Substitutions in an antibody Fv against an antitoxin helix-turn-helix domain

A lone phenylalanine stands out among the many charged side chains of this site, on a helical face bordered by short loops. The target was a bacterial antitoxin Xre-like helix-turn-helix domain-containing protein, and the binder was an antibody Fv. All structures and binding effects here were predicted by a model, and none is an experimental finding.

Target sequence: MTSQHVTEAEPTLNQLIQSIEDGLPISAFKKLQDSLDLPDKDLAKYVRIPKSTLALRKKRGKFSFEESERLLRLQRLFEKALDVFKSAELAKKWLKEDVRIRGYSAP

Starting binder: VH: QVQLVQSGAEVKKPGSSVKVSCKASGYNFTNHDLHWVRQAPGQGLEWMGWIAPYSGNTQYNEKFKGRVTITADKSTSTAYMELSSLRSEDTAVYYCARPKVGSLYWGQGTTVTVSS VL: DIQMTQSPSSLSASVGDRVTITCKASQNIDDDLAWYQQKPGKAPKSLISSANTLQSGVPSRFSGSGSGTDFTLTISSLQPEDFATYFCQQNLGLPRTFGQGTKVEIK

Modelled complex:
Amino acid sequence: MTSQHVTEAEPTLNQLIQSIEDGLPISAFKKLQDSLDLPDKDLAKYVRIPKSTLALRKKRGKFSFEESERLLRLQRLFEKALDVFKSAELAKKWLKEDVRIRGYSAP
Amino acid sequence: QVQLVQSGAEVKKPGSSVKVSCKASGYNFTNHDLHWVRQAPGQGLEWMGWIAPYSGNTQYNEKFKGRVTITADKSTSTAYMELSSLRSEDTAVYYCARPKVGSLYWGQGTTVTVSS
Amino acid sequence: DIQMTQSPSSLSASVGDRVTITCKASQNIDDDLAWYQQKPGKAPKSLISSANTLQSGVPSRFSGSGSGTDFTLTISSLQPEDFATYFCQQNLGLPRTFGQGTKVEIK
């Protein structure tokens, strides 16, 4: 049996679209939660996922298309902020204030 | 689970240098900045500086300016704090720490003893 | 820099006593305050984040209150394992700064 070596690369636009259409796993929410240093309620609020829906998604294991799109969008915004500010703490500070003011993922 | 594991205790002579390591695991190393904090015997906690592993950018407490250097190695997920020109008042436990929701994850601490 | 002042610097108490420790910030830090417990030879342990949010595994006899500049840690009924030093820490800005500590000793 031979296994093919797979080189990890940045996802293409098509791969990102496919991951959203398939539904992001709960692990994506937890990774973003840790990255942004936010409790469940705050991240869920920023991406407009009600508490009851989040509980259902944790049991089901995947998010809907719309929920996945909002999660990915917030993740990409953080990555851009990190590149601009060169510090995770500064990027998170800016993002939390910017999201609140501009309403990117605010309720 | 997030872990910060520091190098072992050191005994140093005045005028020498010490370099303490902090190996991070359980999270994406570049998504969080790291802080260094020390505690002299019977004293409070004293912030020494921080590093952003994403960029290598640092900021130091003015008290230590010129004596402290903080670095990070992304490939090993390890941060380092080097303190030079050691004096007896540098005897302390040195901690690395990573932000978490409203508080910090702490390393186990590294005791540095400076004596003749 | 944001200065954090704790009071008292030490206190003596008996098992079962109610203990109150205060922390004052030199400027408004909203609810961005954490409390830590530290025992000799050990790293600090997180007790409370965001002024009043009890951390996982921390007994319910610990509570925090306050916002703005004035904060309180309360231990409702002191236990033998609670004799330790307690620190507050502001999480609003950089550098992160700490109170000088309050040593709780057995009477």
């Amino acid at each position: 049996m031979t296994s093919q070596h797979v080189t990890e690369a940045e996802p293409t636009l098509n791969q990102l679209i496919q991951s959203i259409e398939d539904g992001l796993p709960i692990s994506a929410f937890k990774k973003l939660q840790d990255s942004l240093d936010l409790p469940d309620k705050d991240l869920a609020k920023y991406v407009r996922i009600p508490k009851s829906t989040l509980a259902l998604r944790k049991k089901r294991g995947k998010f809907s298309f719309e929920e996945s799109e909002r999660l990915l969008r917030l993740q990409r915004l953080f990555e851009k902020a990190l590149d601009v500010f060169k510090s995770a703490e500064l990027a998170k500070k800016w993002l939390k204030e910017d999201v609140r003011i501009r309403g990117y993922s605010a309720p | 689970q997030v872990q910060l594991v520091q190098s072992g205790a050191e005994v140093k002579k005045p005028g020498s240098s010490v370099k303490v390591s902090c190996k991070a695991s359980g999270y994406n190393f570049t998504n969080h900045d790291l802080h260094w904090v020390r505690q002299a015997p019977g004293q409070g906690l004293e912030w020494m500086g921080w590093i952003a592993p994403y960029s290598g950018n640092t900021q130091y407490n003015e008290k230590f300016k010129g004596r402290v250097t903080i670095t990070a190695d992304k490939s090993t997920s390890t941060a380092y704090m080097e303190l030079s020109s050691l004096r007896s008042e540098d005897t302390a436990v040195y901690y690395c720490a990573r932000p978490k929701v409203g508080s910090l994850y702490w390393g186990q601490g590294t005791t540095v003893t400076v004596s003749s | 820099d944001i200065q954090m002042t704790q009071s008292p610097s030490s206190l003596s108490a008996s098992v079962g006593d109610r203990v109150t420790i205060t922390c004052k910030a030199s400027q408004n830090i909203d609810d961005d305050l954490a409390w830590y417990q530290q025992k000799p030879g050990k790293a600090p342990k997180s007790l409370i984040s965001s002024a009043n949010t009890l951390q996982s595994g921390v007994p319910s006899r610990f509570s925090g209150s306050g916002s703005g500049t004035d904060f309180t840690l309360t231990i409702s009924s002191l236990q033998p394992e609670d004799f330790a030093t307690y620190f507050c820490q502001q999480n609003l800005g950089l550098p992160r700064t700490f109170g000088q500590g309050t040593k709780v000793e057995i009477k």

Numbering runs sequentially along each chain, without an antibody numbering scheme. Binder residues are labelled heavy or light.

In the starting model, heavy Asn31 lay against that phenylalanine, target Phe78. Heavy Asp33 and Tyr54 met the target stretch from Leu82 to Glu89, while heavy Arg98 and light Arg96 formed salt bridges with target Asp34 and Glu89, respectively. Each variant was made from the best design so far, called the reference, and compared with it.

Variant 1. The heavy chain received isoleucine in place of Thr30, tyrosine in place of Asn31, aspartate in place of Pro99 and tyrosine in place of Lys100. Predicted affinity fell sharply. No reliable binding arrangement emerged, so the new contacts were unknown. Heavy Asn31 had hydrogen-bonded to target Ser35, and heavy Pro99 had rested against target Glu89. An aspartate beside that glutamate may have been repelled, although the substitutions could not be judged separately.

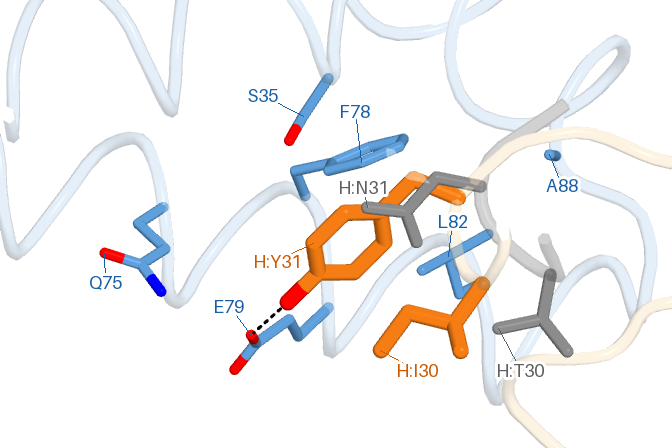
Tyrosine in place of heavy Asn31 and isoleucine in place of heavy Thr30 near target Ser35, Phe78 and Leu82, with old side chains gray, new ones orange and target residues blue. The close-ups each come from a single predicted structure, whose polar contacts are dashed; some don't hold up in repeat predictions, and the text doesn't count them.

Variant 2. This variant had phenylalanine in place of heavy Tyr54, leucine in place of heavy Ser55, arginine in place of heavy Lys100 and glutamine in place of light Arg96. The calculation strongly disfavored it and could not place it with confidence. Heavy Tyr54 had hydrogen-bonded to target Asp83, and heavy Ser55 to the backbone of target Lys86. Removing both hydroxyls, along with the charge that paired with target Glu89, plausibly left too little to orient the binder.

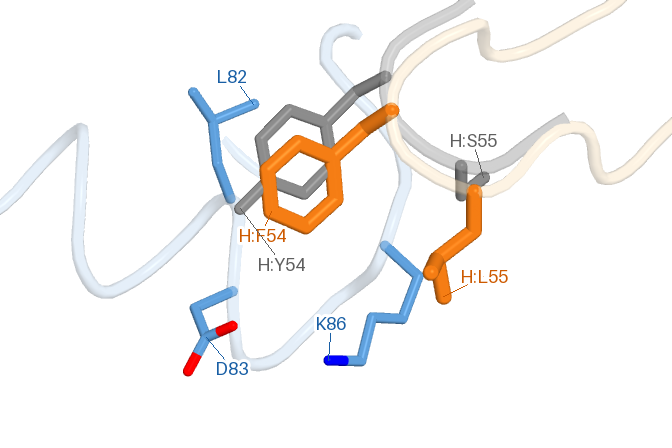
Phenylalanine in place of heavy Tyr54 and leucine in place of heavy Ser55, with target Leu82, Asp83 and Lys86.

Variant 3. Leucine in place of heavy Asn31 and tyrosine in place of heavy His32 came with aspartate in place of light Ala51 and histidine in place of light Asn91. The set was predicted to be very damaging, and its position on the target was uncertain. Neither light residue had made a steady contact, whereas heavy His32 had hydrogen-bonded to target Asp34 and Lys92. Histidine can both donate and accept hydrogen bonds through a compact ring, an arrangement the longer tyrosine may not have reproduced.

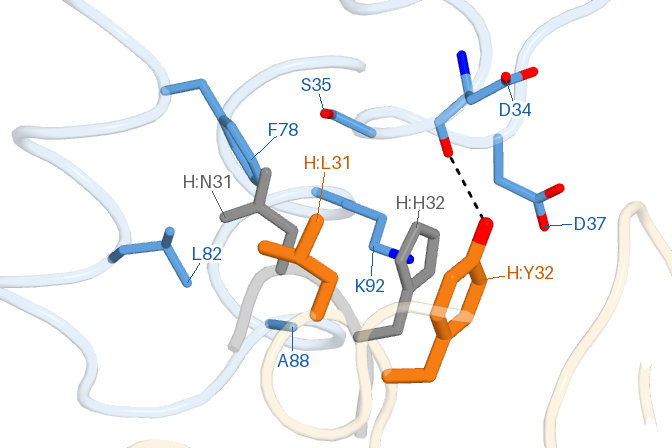
Tyrosine in place of heavy His32 and leucine in place of heavy Asn31, with target Asp34, Ser35, Phe78 and Lys92.

Variant 4. Methionine in place of heavy Asp33 and arginine in place of heavy Ser55 were together computed to be highly unfavorable. The model found no dependable complex. Despite lying near the like charge of target Glu89, heavy Asp33 had hydrogen-bonded to target Ser87 and the backbone of Ala88 and Glu89. Backbone NH groups at the start of a helix welcome a carboxylate, which methionine cannot imitate. The arginine may also have been unwelcome beside target Lys86.

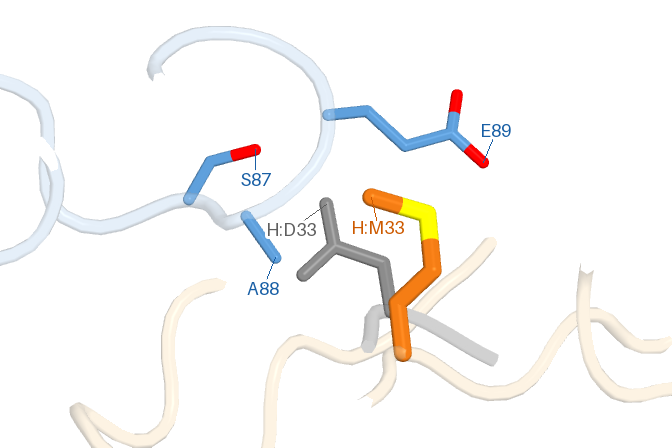
Methionine in place of heavy Asp33, overlaid on the earlier design's pose, with target Ser87, Ala88 and Glu89.

Variant 5. The substitutions were glycine in place of heavy Asn31, tyrosine in place of heavy His32, leucine in place of heavy Asp33 and lysine in place of light Arg96. Predicted affinity fell steeply, and no pose could be trusted. Lysine preserved the light-chain charge, but the heavy residues had all been hydrogen-bonding partners in the first hypervariable loop. Replacing them together probably undid that loop's hold on target Ser35, Ser87 and their neighbors.

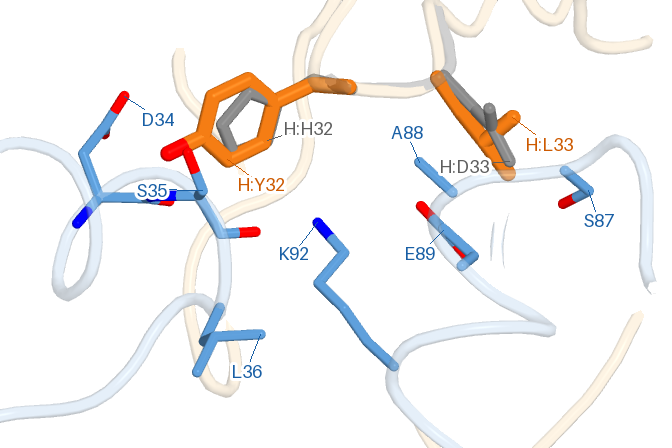
Leucine in place of heavy Asp33 and tyrosine in place of heavy His32, overlaid on the earlier design's pose, with target Asp34, Ser35, Ser87, Glu89 and Lys92.

Variant 6. Threonine in place of heavy Asn28, arginine in place of heavy Lys100 and serine in place of heavy Val101 accompanied glutamine in place of light Gly93. The combination was predicted to be advantageous and became the reference. The serine kept the valine's backbone hydrogen bond to target Asp37 but gave up its packing against target Asp37, Leu38 and Pro39. Heavy Gly102 added a backbone bond to that aspartate. The threonine and arginine only grazed the target, and the glutamine made no steady contact. A more polar loop may have suited the acidic surface, but the contacts explained the gain only in part.

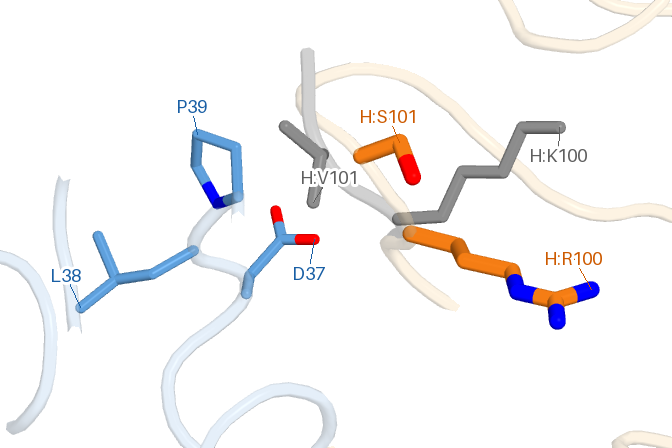
Serine in place of heavy Val101 and arginine in place of heavy Lys100, with target Asp37, Leu38 and Pro39.

Variant 7. The heavy chain took tyrosine in place of His32, arginine in place of Asp33, asparagine in place of Tyr54 and asparagine in place of Ser101. This was predicted to be severely harmful, leaving no credible docked structure. Arginine might seem a natural partner for target Glu89, but it could not accept the backbone hydrogen bonds that heavy Asp33 had. The ring that covered target Leu82 was also gone, so several causes were possible.

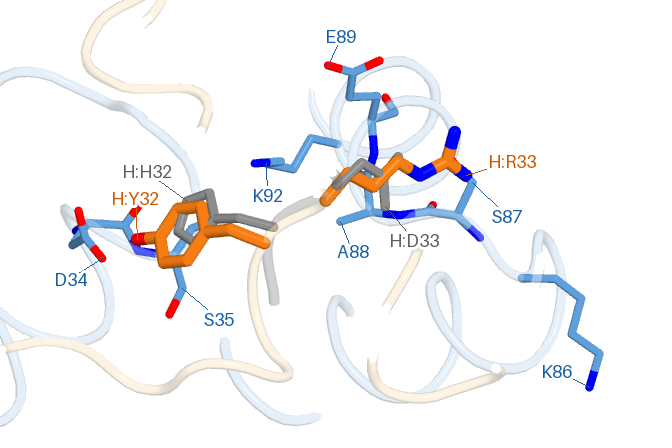
Arginine in place of heavy Asp33 and tyrosine in place of heavy His32, overlaid on the earlier design's pose, with target Asp34, Ser87, Ala88, Glu89 and Lys92.

Variant 8. With isoleucine in place of heavy Ser55 and serine in place of heavy Pro99, the variant was strongly disfavored by the calculation. Its binding mode was unresolved. Isoleucine had no hydroxyl to offer the backbone of target Lys86, and serine offered less surface to target Glu89 than proline had, while probably loosening the loop. Either could have been responsible.

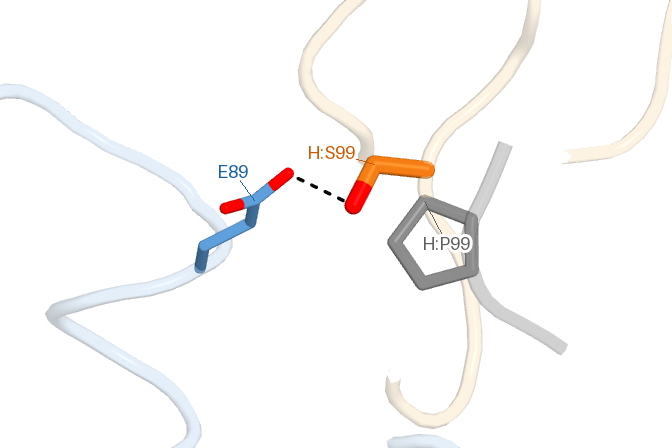
Serine in place of heavy Pro99, with target Glu89.

Variant 9. The heavy substitutions were histidine in place of Asn31, glutamate in place of Asp33, and alanine in place of both Arg100 and Ser101. They were predicted to be tolerated, with no clear gain, and the reference stayed. The histidine kept the bond to target Ser35 and extended the packing from target Phe78 to Leu82. The glutamate preserved the hydrogen bonds to target Ser87, Ala88 and Glu89, suggesting that the carboxylate was what counted. Heavy Ala101 still bound target Asp37 through its backbone. Against this, heavy His35, Trp50 and Ala52 lost contacts.

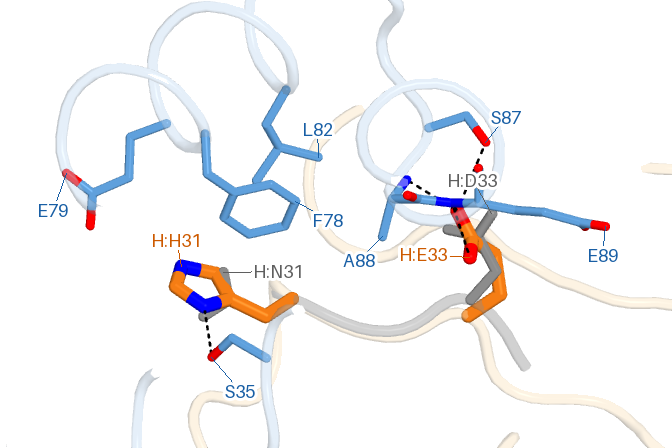
Histidine in place of heavy Asn31 and glutamate in place of heavy Asp33, with target Ser35, Phe78, Leu82, Ser87 and Glu89.

Variant 10. Glutamate in place of heavy Thr28 was paired with asparagine in place of heavy Ala52. Predicted affinity fell a long way. The glutamate did form a salt bridge with target Lys31, and the asparagine bonded to the backbone of target Lys86. However, heavy Asp33 lost its hydrogen bond to target Ser87, and heavy His35 its bond to target Glu89. The larger residue at heavy 52 may have disturbed this network, a cost that new bonds did not appear to repay.

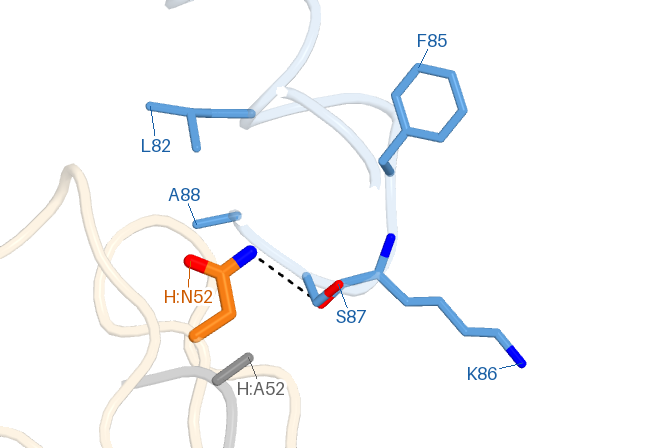
Asparagine in place of heavy Ala52, with target Phe85, Lys86, Ser87 and Ala88.

Variant 11. Tryptophan in place of heavy Asn31, with methionine in place of heavy Pro99, was computed to be favorable, and both were carried forward. Where asparagine had touched target Ser35 and Phe78, the indole also reached target Lys31, Leu32, Gln75 and Leu82, and its backbone bonded to target Lys92. Methionine remained against target Glu89. The binder shifted, so that heavy His32 traded its bonds to target Asp34 for one to Ser35, heavy Asn57 bonded to the backbone of target Lys86, and heavy Asp33 escaped the nearby charge of target Glu89. Burial of the hydrophobic patch was the likeliest benefit, though the tryptophan was not tested alone.

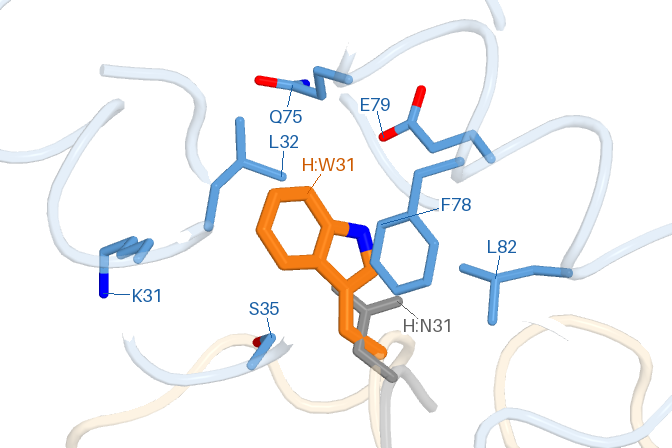
Tryptophan in place of heavy Asn31, with target Lys31, Leu32, Ser35, Gln75, Phe78 and Leu82.

Variant 12. The heavy chain had asparagine in place of Trp31, proline in place of Met99, and lysine in place of both Tyr54 and Arg100. The result was predicted to be highly damaging. In a shifted pose, the asparagine merely brushed the patch that tryptophan had covered. Heavy Lys54 still lay against target Leu82 and Asp83 but missed Glu79. Heavy Arg100 had formed salt bridges with target Asp34 and Asp37 in the reference, and lysine hardly reached them. The loss was consistent with a need for aromatic cover, without proving it.

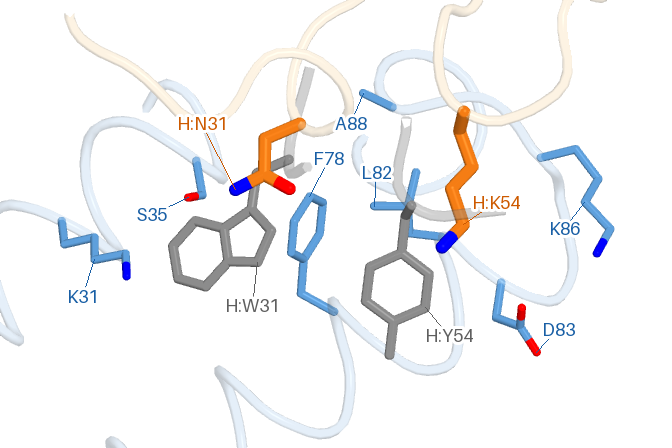
Asparagine in place of heavy Trp31 and lysine in place of heavy Tyr54, with target Ser35, Phe78, Leu82, Asp83 and Lys86.

Variant 13. Isoleucine in place of heavy Thr30 and valine in place of heavy Pro53 joined tyrosine in place of both heavy Trp31 and heavy Arg100. The set was predicted to be harmless but no better, so the reference was kept. The pose moved, yet heavy Tyr31 still covered target Phe78 and Leu82 and added hydrogen bonds to target Gln75 and Glu79. Heavy Tyr100 lay against target Asp34 and Asp37 without salt bridges, and the other new residues made little or no contact. These tyrosines and the isoleucine had also appeared in variant 1, which cast further suspicion on its aspartate, although the background differed.

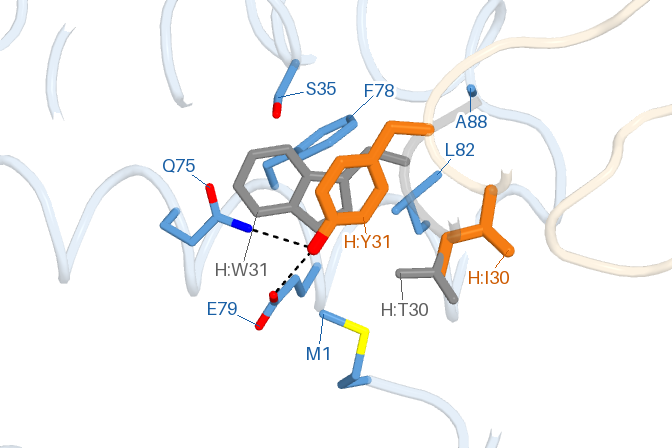
Tyrosine in place of heavy Trp31 and isoleucine in place of heavy Thr30, with target Gln75, Phe78, Glu79, Leu82 and Ala88.

Variant 14. The heavy chain carried arginine in place of Tyr27, tyrosine in place of Asn57, leucine in place of Met99 and tyrosine in place of Arg100. The calculation disfavored this by a wide margin. Leucine kept the contact with target Glu89, but the tyrosines gave up the bond to the target Lys86 backbone and the salt bridges to target Asp34 and Asp37. Heavy Trp31, though unchanged, lost touch with target Lys31, Leu32 and Gln75. Heavy Tyr27 had scarcely met the target, but it may have supported the loop that presented the tryptophan.

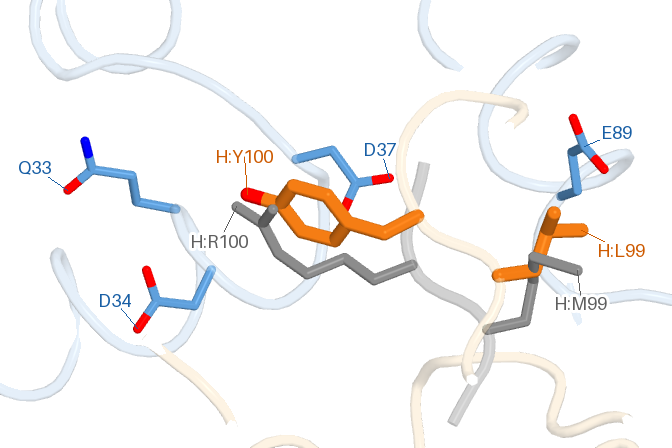
Tyrosine in place of heavy Arg100 and leucine in place of heavy Met99, with target Asp34, Asp37 and Glu89.

Variant 15. Glutamine in place of heavy Arg100 came with tyrosine in place of light Asp32, serine in place of light Asn91 and leucine in place of light Arg96. Predicted affinity rose, making this the reference. The glutamine kept the bond to the target Asp34 backbone and added one to target Lys92, while light Tyr32 made a new hydrogen bond to target Lys93. Light Arg96 had already lost its steady contact with the target, and neither light Leu96 nor Ser91 made one. The salt bridges of heavy Arg100 and Arg98 disappeared, so neutral partners for the target lysines may have been worth more than those charge pairs.

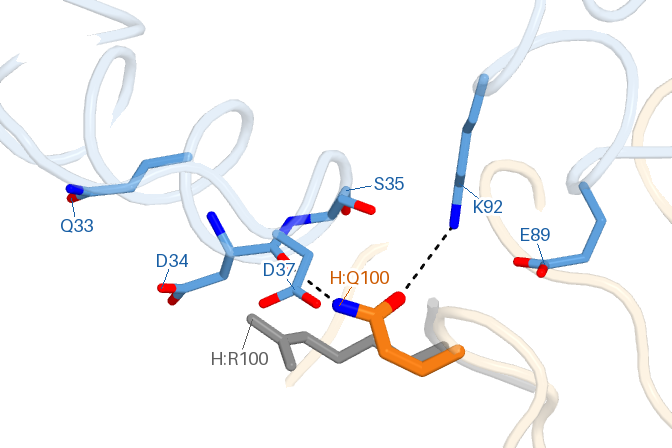
Glutamine in place of heavy Arg100, with target Asp34, Asp37, Glu89 and Lys92.

Variant 16. Proline in place of heavy Thr30, arginine in place of heavy Asp33 and histidine in place of heavy Asn57 were combined with arginine in place of light Tyr32. They were computed to be very unfavorable, and no convincing complex formed in the model. Heavy Asp33 and Asn57 had both bonded to the target backbone, and light Tyr32 to target Lys93. Losing the carboxylate and setting a positive charge near that lysine were both plausible causes.

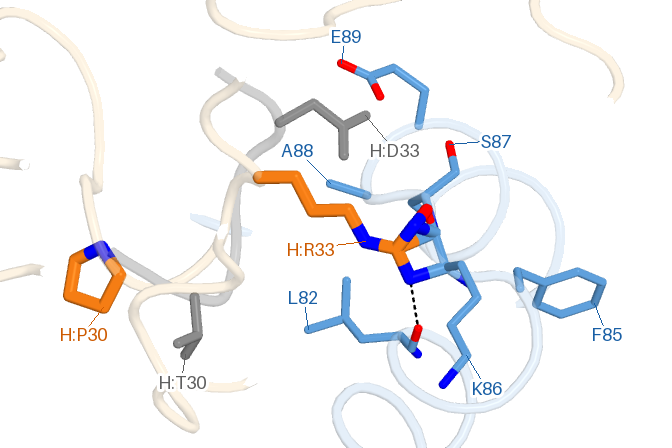
Arginine in place of heavy Asp33 and proline in place of heavy Thr30, with target Leu82, Ser87, Ala88 and Glu89.

The best design overall was variant 15, which accumulated the substitutions of variants 6, 11 and 15. Its interface was modelled with confidence, and its predicted binding was far better than that of the start.

Final binder: VH: QVQLVQSGAEVKKPGSSVKVSCKASGYTFTWHDLHWVRQAPGQGLEWMGWIAPYSGNTQYNEKFKGRVTITADKSTSTAYMELSSLRSEDTAVYYCARMQSGSLYWGQGTTVTVSS VL: DIQMTQSPSSLSASVGDRVTITCKASQNIDDYLAWYQQKPGKAPKSLISSANTLQSGVPSRFSGSGSGTDFTLTISSLQPEDFATYFCQQSLQLPLTFGQGTKVEIK

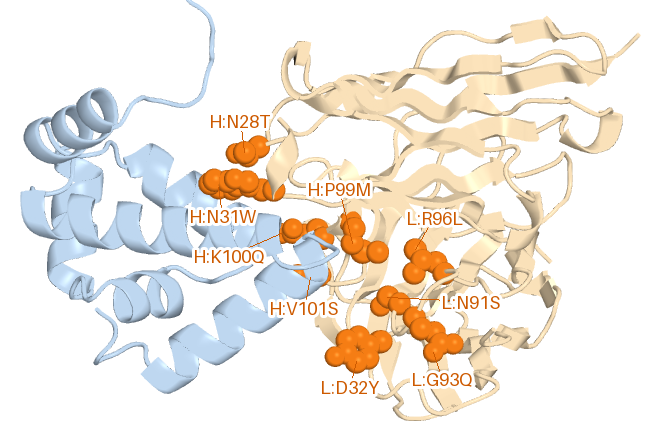
The whole final complex, with the target pale blue, the binder pale orange and the side chains that differ from the start as orange spheres.

For this target, the predictions favored a large aromatic residue, tryptophan or tyrosine, at heavy 31 over target Phe78 and Leu82, with heavy Tyr54 alongside. They favored a carboxylate at heavy 33 facing the backbone of target Ala88 and Glu89, and histidine at heavy 32 between target Ser35 and Lys92. Methionine or proline at heavy 99 suited the flank of target Glu89. Neutral polar groups served around the edge, with heavy Asn57 at the target Lys86 backbone, heavy Gln100 at target Asp34 and Lys92, heavy Ser101 at target Asp37 and light Tyr32 at target Lys93.

The predictions argued against hydrophobic or positive residues at heavy 33, tyrosine at heavy 32, larger side chains at heavy 52 and 55, aspartate or serine at heavy 99, and replacement of heavy Tyr27 or Tyr54. These cautions all came from combined substitutions and remained inferences. Despite the many charges on the site, the calculation appeared to reward aromatic cover and well-placed hydrogen bonds more than additional salt bridges.